The target was a macro domain-containing protein from Sutterella.

Target sequence: MQPCAISVIKGDITTLDVDAIINSANRSLLGGGGVDRAIHRAAGRELLAECIELCGCPVGESRLTKGYALPARHVIHTVGPVWLGGASDEVETLRRAVTSALDIARDMKFETVACCCISRGIHRFPVDLAAKTTLEAMLAHDFAGRVTVCAYTDEDLEAYKALLPQ

Starting nanobody, numbered sequentially along the chain: EVQLVESGGGVVQPGGSLRLSCAASGSIDEILVMAWYRQAPGKQRELVALIKGDGEIYSADSVKGRFTISRVNAKDTVYLQMNSLRPEDTALYYCYMEAEQGGLELEYWGQGTLVTVSS

Co-folded model of the target and the binder:
């Protein structure tokens, strides 16, 4: 198994010029808060229209759209779990969500993807556990491109830095 | 406990108007999306209109120009003004909300209100 190349930055994922950005979406795909709101605003109204045509997405799965007004050519809308205390299979569900996003990136033959911190905002997944679970899923995947984790907050940035080689 | 309470459904003649309302009861920190869906007999549930927390609006092509979604500031209430009603608008209309509550993002559905357009 050949893992993807992983790096982490602090920044605004909506500005990144990559093949796809991985969005932290809700089951409705109608746009929510946090990074999802920022992505929809930056992409423009056509993104919402395409998302509506997809008719939602189950938790643990992903759906592909165009990037519209984003510098990124595509958006991968990934539905991570809401943290409910850890007894509802949230870790495995987040792992499945990340895997499903990278399945799309592999199948589309993308070379560069950027990933927000899935389930971290108003889904409230604990920061260290989310970073660990996400990186484990990325390292286990056979996507061969470059993955940039784009952390919006210092807290998420530091969690990923603690887990990645200097 | 948050609940969505719909009202305003009923029987109306073709060409008539109805106004649906949906009020959220309970404590809500922030509304992210409010929407109306409908389900006609034998058909799948479909999105009719939505309004996002920042005011962005979408209406399905089948209802554009006839239905208007709106939200009253300072209230957790959304309305669907339905004009020029047609028999094909006959359906059970559901209110839907995505909201932040207690630091979690949650989805809520109403019980539905029946709209019948018939002569």
């Amino acid at each position: 198994m050949q893992p993807c190349a992983i790096s982490v930055i602090k920044g605004d994922i909506t500005t990144l010029d990559v093949d796809a950005i991985i969005n932290s979406a809700n089951r409705s795909l109608l746009g929510g808060g946090g990074v999802d709101r920022a992505i929809h605003r930056a992409a423009g109204r056509e993104l919402l229209a395409e998302c509506i045509e997809l008719c939602g997405c189950p938790v643990g799965e992903s759906r592909l759209t165009k990037g519209y007004a984003l510098p990124a050519r595509h958006v991968i809308h990934t539905v991570g779990p809401v943290w409910l205390g850890g007894a509802s299979d949230e870790v495995e569900t987040l792992r499945r969500a990340v895997t499903s996003a990278l399945d799309i990136a592999r199948d589309m033959k993308f070379e560069t993807v950027a990933c927000c911190c899935i389930s971290r905002g108003i889904h409230r997944f604990p920061v260290d556990l989310a970073a660990k679970t996400t990186l484990e899923a990325m390292l286990a995947h056979d996507f061969a491109g470059r993955v940039t984790v784009c952390a919006y907050t210092d807290e998420d940035l530091e969690a990923y830095k603690a887990l990645l080689p200097q | 406990e948050v609940q969505l309470v719909e009202s305003g459904g009923g029987v109306v003649q073709p060409g008539g108007s109805l106004r649906l309302s949906c009020a959220a009861s309970g404590s809500i920190d922030e509304i992210l999306v409010m929407a109306w869906y409908r389900q006609a007999p034998g058909k799948q549930r479909e999105l009719v209109a939505l309004i996002k927390g920042d005011g962005e609006i979408y209406s399905a092509d089948s209802v554009k120009g006839r239905f208007t979604i709106s939200r009253v500031n300072a209230k957790d209430t959304v309305y669907l003004q339905m004009n020029s009603l047609r028999p094909e608008d006959t359906a059970l209309y559901y209110c839907y909300m995505e909201a932040e509550q207690g630091g979690l993002e949650l989805e809520y559905w109403g019980q539905g209100t029946l709209v019948t357009v018939s002569s």

All structures and binding effects were predicted by computation, not measured.

## Variant 1: positions 33 and 107

V33D + E107N gave a large predicted loss. In the starting design, binder Val33 packed against target Leu30, and binder Glu107 formed a salt bridge with target Arg27. The variant could not be placed reliably, so its contacts were unknown. Putting a charge beside leucine and removing an ion pair were both plausible costs.

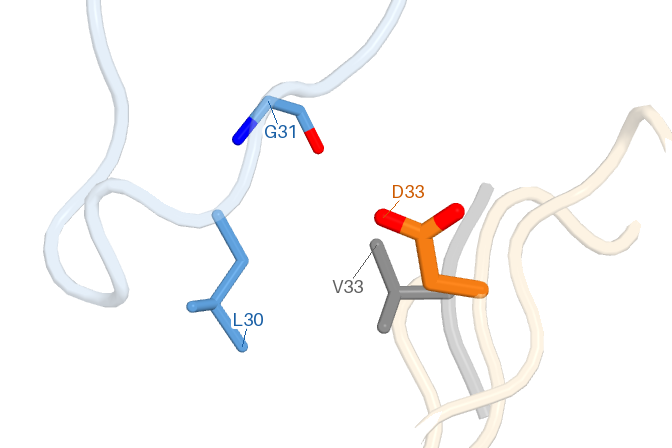
V33D near target Leu30 and Gly31, with the old side chain gray, the new one orange and target residues blue. In every panel, a dashed line is a polar contact in that particular model; the discussion ignores those that don't recur across predictions.

## Variant 2: positions 56 and 107

E56W + E107N left predicted binding about unchanged. In CDR2, tryptophan kept the glutamate's packing against target Arg45 and also reached Leu48. Binder Asn107 held only a hydrogen bond to target Arg27 in place of the salt bridge. The effects may have cancelled, and the starting design remained the incumbent.

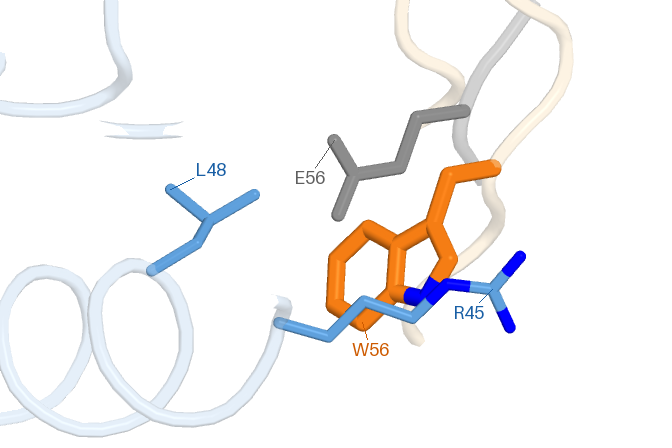
E56W beside target Arg45 and Leu48.

## Variant 3: positions 105 and 107

E105S + E107R was predicted to bind more weakly. In CDR3, Glu105 had hydrogen-bonded to target Asn26 and paired backbones with Ile122, whereas the shorter serine merely packed against Ile122. Binder Arg107 brought a positive charge close to target Arg27. Either the lost bonds or the repulsion could have been responsible.

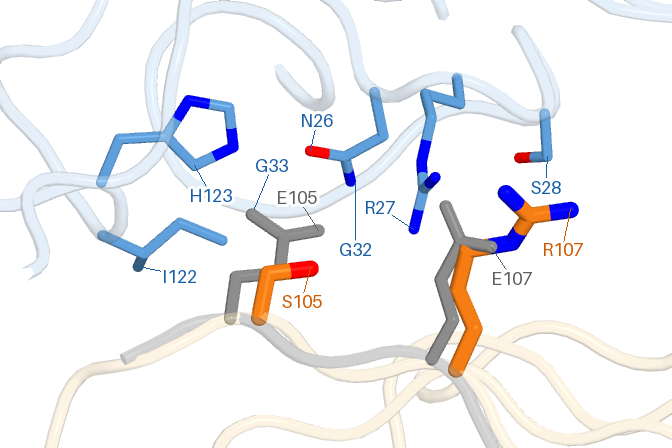
E105S + E107R near target Asn26, Arg27 and Ile122.

## Variant 4: positions 58 and 107

Y58N + E107D was predicted to be tolerated, without displacing the incumbent. Asparagine packed against target Ile52 as tyrosine had, and aspartate preserved the salt bridge to target Arg27. Charge therefore seemed to matter more than length at binder position 107.

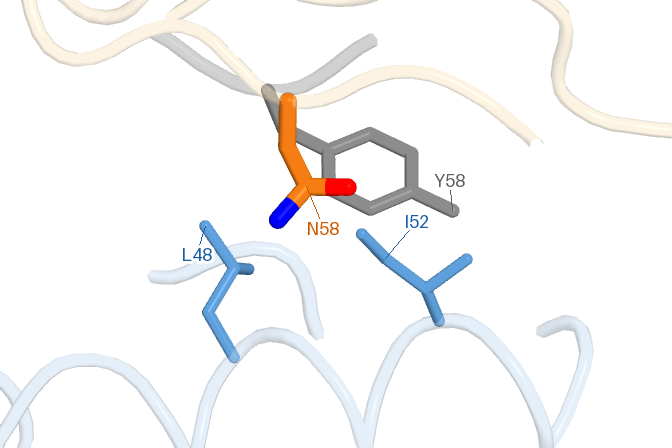
Y58N beside target Leu48 and Ile52.

## Variant 5: positions 50 and 105

A predicted loss followed L50F + E105D. Phenylalanine extended the leucine's packing from target Leu30 to Leu48 and Ile52, but binder Val33 lost touch with Leu30. Binder Asp105 packed against target Ile122 and His123 without the glutamate's hydrogen bonds, suggesting that charge could not make up for shorter reach.

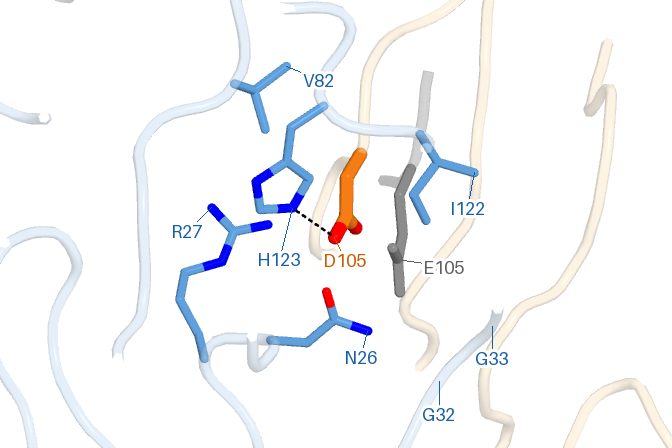
E105D near target Asn26, Ile122 and His123.

## Variant 6: position 56

E56W alone was predicted to bind better and became the incumbent. The broad indole ring again packed against target Arg45 and Leu48, probably covering more nonpolar surface than glutamate. Binder Lys52 gained a hydrogen bond to the backbone of target Gly31, while binder Gly102 lost its bond to target Arg124. The comparison implied that E107N had offset this benefit in variant 2.

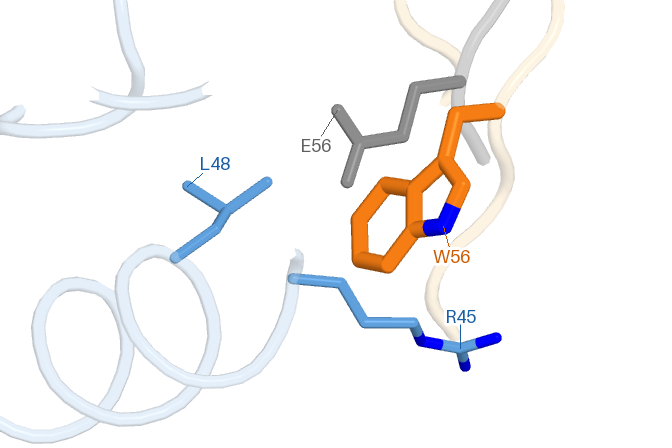
E56W against target Arg45 and Leu48.

## Variant 7: position 100

E100D was predicted to be damaging. The CDR3 glutamate had only grazed target Gly33 and Ile122, and aspartate grazed just Ile122. Binder Lys52 lost its bond to target Gly31, but binder Gly102 regained its bond to target Arg124. These mixed changes did not clearly explain the loss.

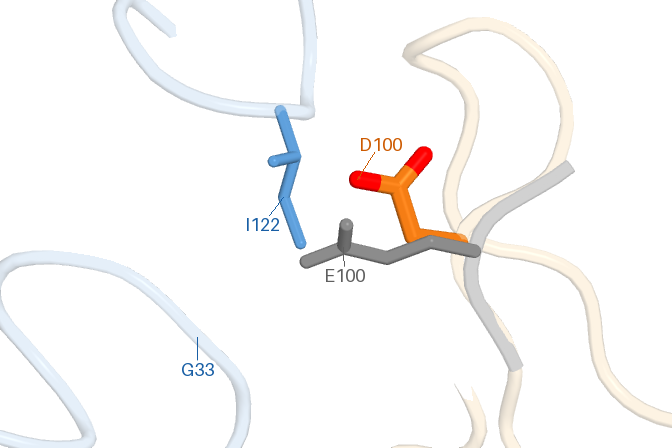
E100D near target Gly33 and Ile122.

## Variant 8: positions 30 and 58

E30R + Y58L was predicted to bind far worse. The CDR1 edit replaced a salt bridge to target Arg37 with neighbouring positive charges. Binder Leu58 packed against target Leu48, Ala49 and Ile52, but binder Lys52 lost its bonds to the target backbone. Repulsion was a likely cause, although neither edit was isolated.

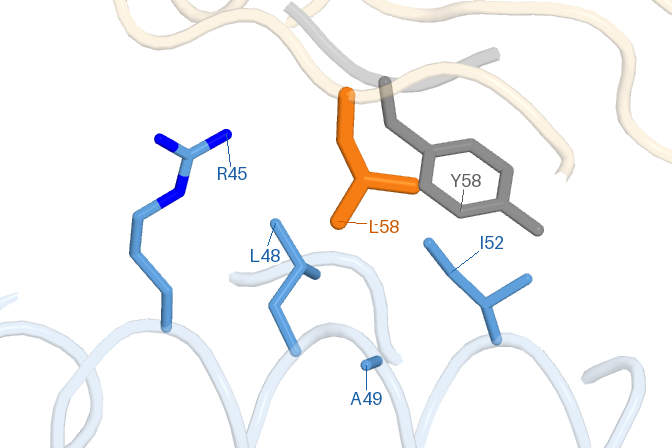
Y58L near target Leu48, Ala49 and Ile52.

## Variant 9: positions 32 and 98

L32F + E98I produced a predicted gain and became the incumbent. Leucine had packed against target Gly32, while the larger phenylalanine also covered Gly33, Arg37 and Ile122. Glycines leave backbone exposed, which can suit a flat ring. Binder Ile98 gave up the glutamate's hydrogen bond to target Ser28 and made only faint contact. Nearby, binder Glu105 gained hydrogen bonds to target Ile122 and His123. Credit belonged to the edits jointly.

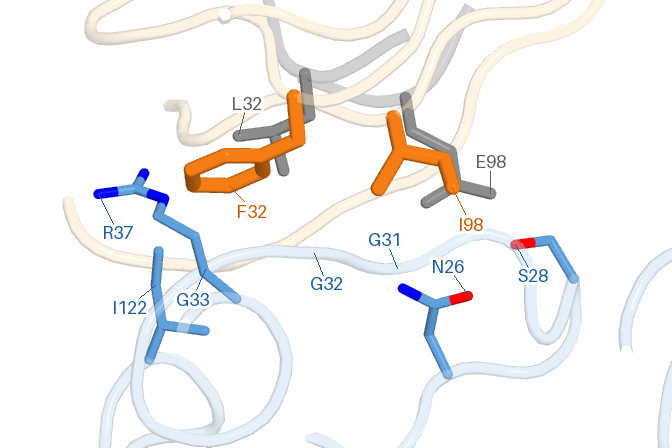
L32F + E98I near target Ser28, Gly32, Gly33, Arg37 and Ile122.

## Variant 10: positions 56 and 101

W56E + Q101V was predicted to bind more tightly and was carried forward. Tryptophan had been packing against target Gly44 and Arg45, and the restored glutamate now formed a salt bridge with Arg45, unlike in the starting design. The backbones of binder Ile57 and Gly103 gained hydrogen bonds to target Arg45 and Arg124, respectively. Neither glutamine nor valine at position 101 touched the target steadily, though an indirect effect was possible. The preference at position 56 may have depended on the rest of the binder.

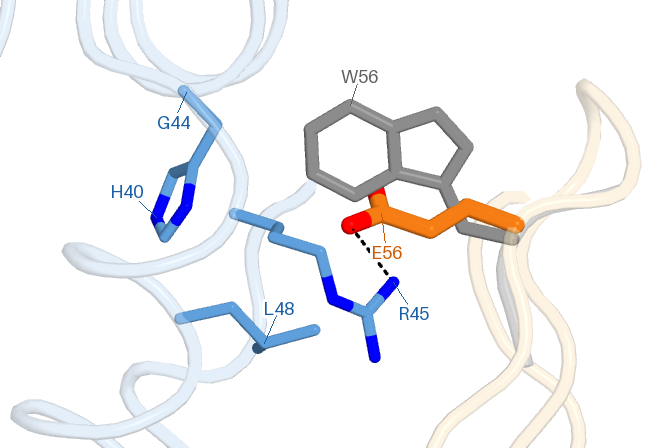
W56E beside target Gly44 and Arg45.

## Variant 11: position 96

Y96A made essentially no predicted difference, and the incumbent stayed. The CDR3 tyrosine had packed against target Ser28, whereas alanine made no lasting contact. That packing apparently contributed little.

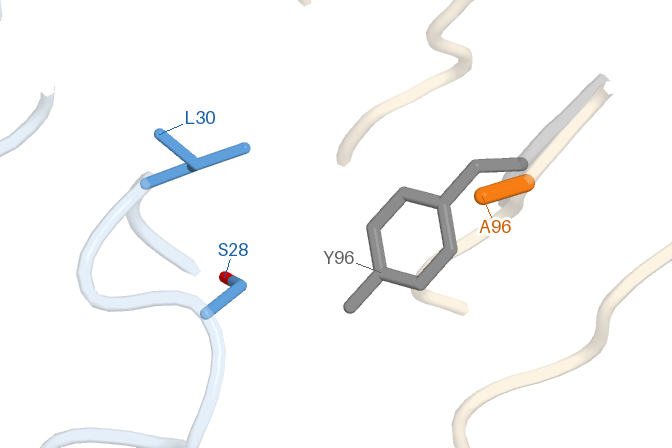
Y96A near target Ser28 and Leu30.

## Variant 12: positions 58 and 103

Y58M + G103Q was predicted to be tolerated and was not kept. Flexible methionine reached target Arg45, Leu48 and Ala49 as well as Ile52. Binder Gln103 retained the hydrogen bond to target Arg124, which came from the backbone and so did not require glycine. The broader packing brought no net benefit.

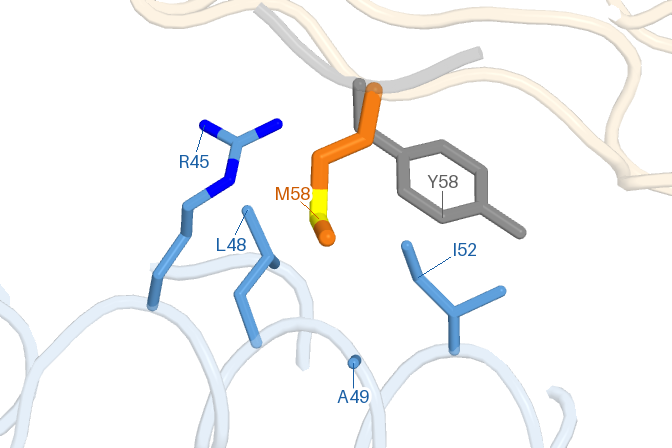
Y58M among target Arg45, Leu48, Ala49 and Ile52.

## Variant 13: positions 52 and 58

K52L + Y58I was predicted to bind worse. Binder Lys52 had hydrogen-bonded to the backbone of target Leu30, but the leucine replacing it had no side-chain donor and only brushed the target. Binder Ile58 kept the contact with target Ile52 and added Leu48, leaving the missing bond as the likelier cost.

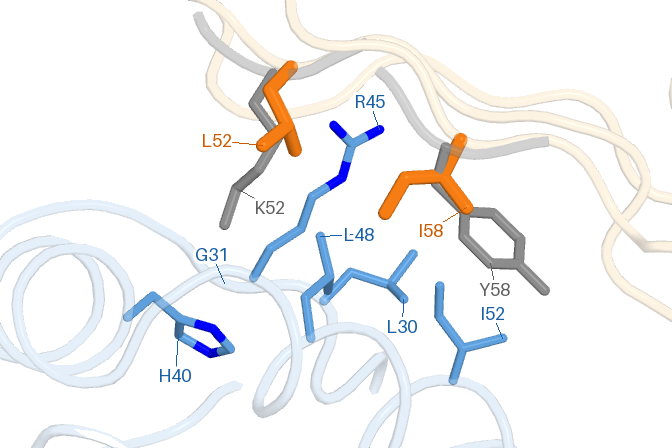
K52L + Y58I near target Leu30, Leu48 and Ile52.

## Variant 14: positions 58 and 104

Y58H + L104P brought a predicted loss. Histidine still packed against target Ile52. In CDR3, Leu104 had lain against target Val82 and Arg124, while proline met Val82 and His123. Proline also restricts the backbone and may have reshaped the loop, though its effect was not isolated.

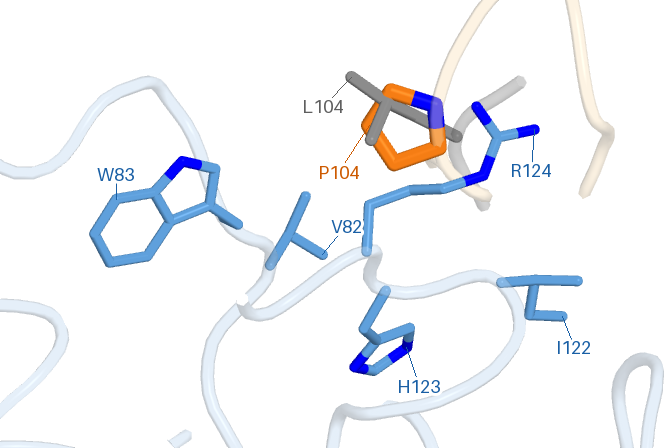
L104P near target Val82, His123 and Arg124.

## Variant 15: positions 33 and 103

V33T + G103M was predicted to be damaging. Threonine traded the valine's packing on target Leu30 for a hydrogen bond to the Gly31 backbone. Binder Met103 kept its backbone bond to target Arg124 and added packing there, but binder Glu105 lost its bond to target Asn26. As in variant 1, polarity at position 33 may have suited the target's leucine poorly.

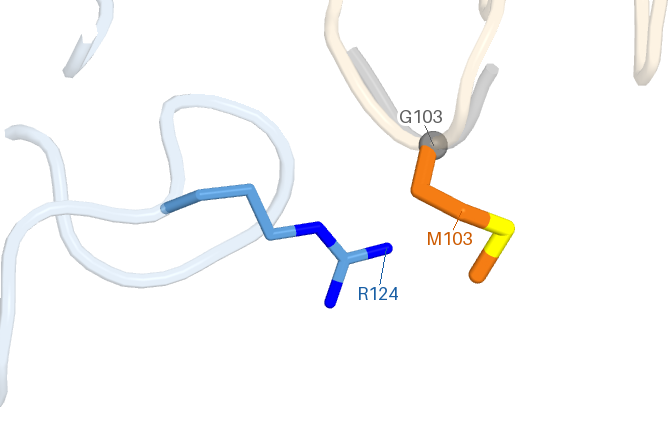
G103M beside target Arg124.

## Variant 16: positions 32 and 52

F32Y + K52A caused a large predicted loss. Tyrosine kept the ring's contacts with target Gly32, Gly33 and Ile122 but not Arg37. Alanine could not replace the lysine's bond to target Leu30, and binder Gly103 lost its bond to target Arg124. The result again suggested a role for binder Lys52, although the added hydroxyl may also have hurt.

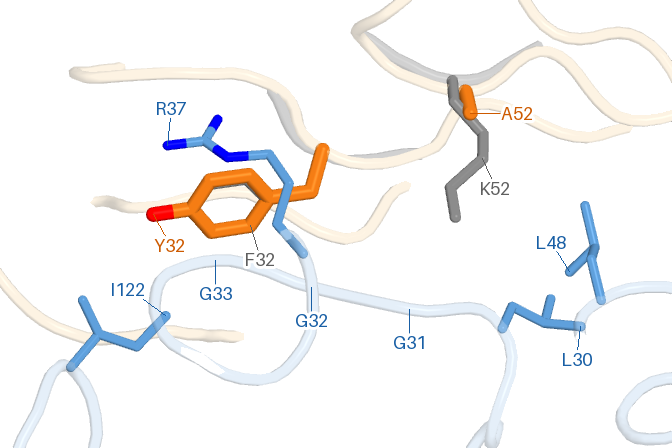
F32Y + K52A near target Leu30, Gly32, Gly33, Arg37 and Ile122.

## Variant 17: position 105

E105R was predicted to bind far more weakly. Arginine retained hydrogen bonds to target Ile122 and His123, bonded to the Ala25 backbone and formed a salt bridge with Asp36. However, the glutamate's bonds to target Asn26 and the Gly33 backbone disappeared, as did packing by binder Val33 and Glu100. The site apparently favored a hydrogen-bond acceptor over a longer, positive donor, even one with a charge partner.

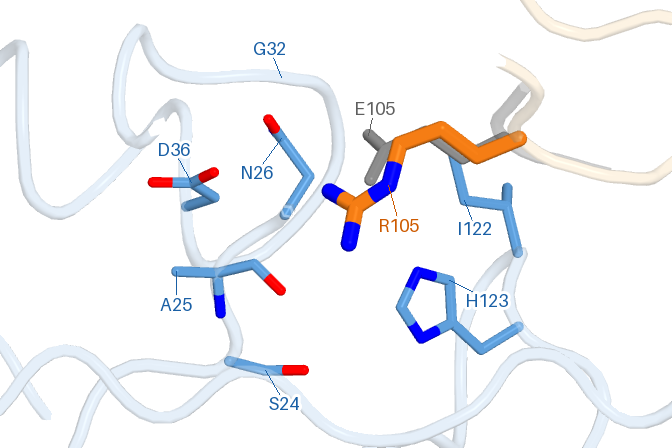
E105R near target Ala25, Asn26, Asp36, Ile122 and His123.

## What the predictions favored

Variant 10 was the best design overall and was predicted to bind far better than the start, with a confidently modelled interface. Its net edits were L32F + E98I + Q101V, since position 56 had returned to glutamate.

Final sequence: EVQLVESGGGVVQPGGSLRLSCAASGSIDEIFVMAWYRQAPGKQRELVALIKGDGEIYSADSVKGRFTISRVNAKDTVYLQMNSLRPEDTALYYCYMIAEVGGLELEYWGQGTLVTVSS

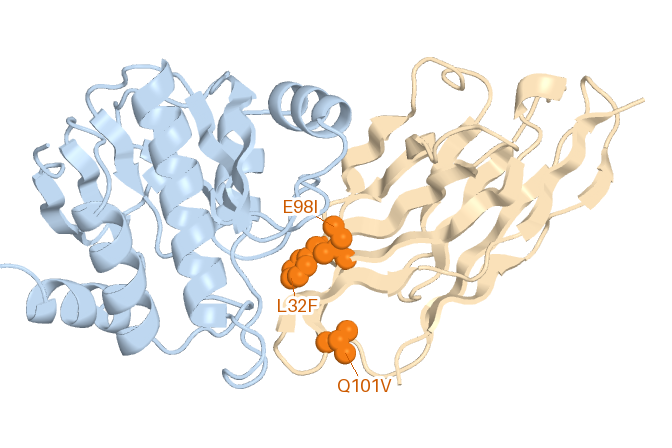
The final complex, with the target pale blue, the binder pale orange and side chains that differ from the start as orange spheres.

The predictions favored acidic side chains facing this target's arginines. Binder Glu30, Asp54, Glu56 and Glu107 paired with target Arg37, Arg41, Arg45 and Arg27, respectively. Binder Glu105 had the clearest support, apparently needing both its length and its acceptor group to bond with target Asn26, Gly33 and His123. Glutamate was also preferred to aspartate at position 100.

Around the target's glycine-rich loop, the favored binder had phenylalanine at 32 together with isoleucine at 98, nonpolar Val33 and Leu50 against target Leu30, and Lys52 donating to that residue's backbone. Binder Leu104 covered target Val82 and Arg124. Position 96 tolerated alanine, and position 58 accepted asparagine or methionine in paired edits.

The predictions argued against positive charge at binder positions 30, 105 and 107, shortening Glu105, removing the donor at 52, polarity at 33 and proline at 104. Of these, only arginine at 105 was tested alone, so the other warnings remained inferences from paired edits.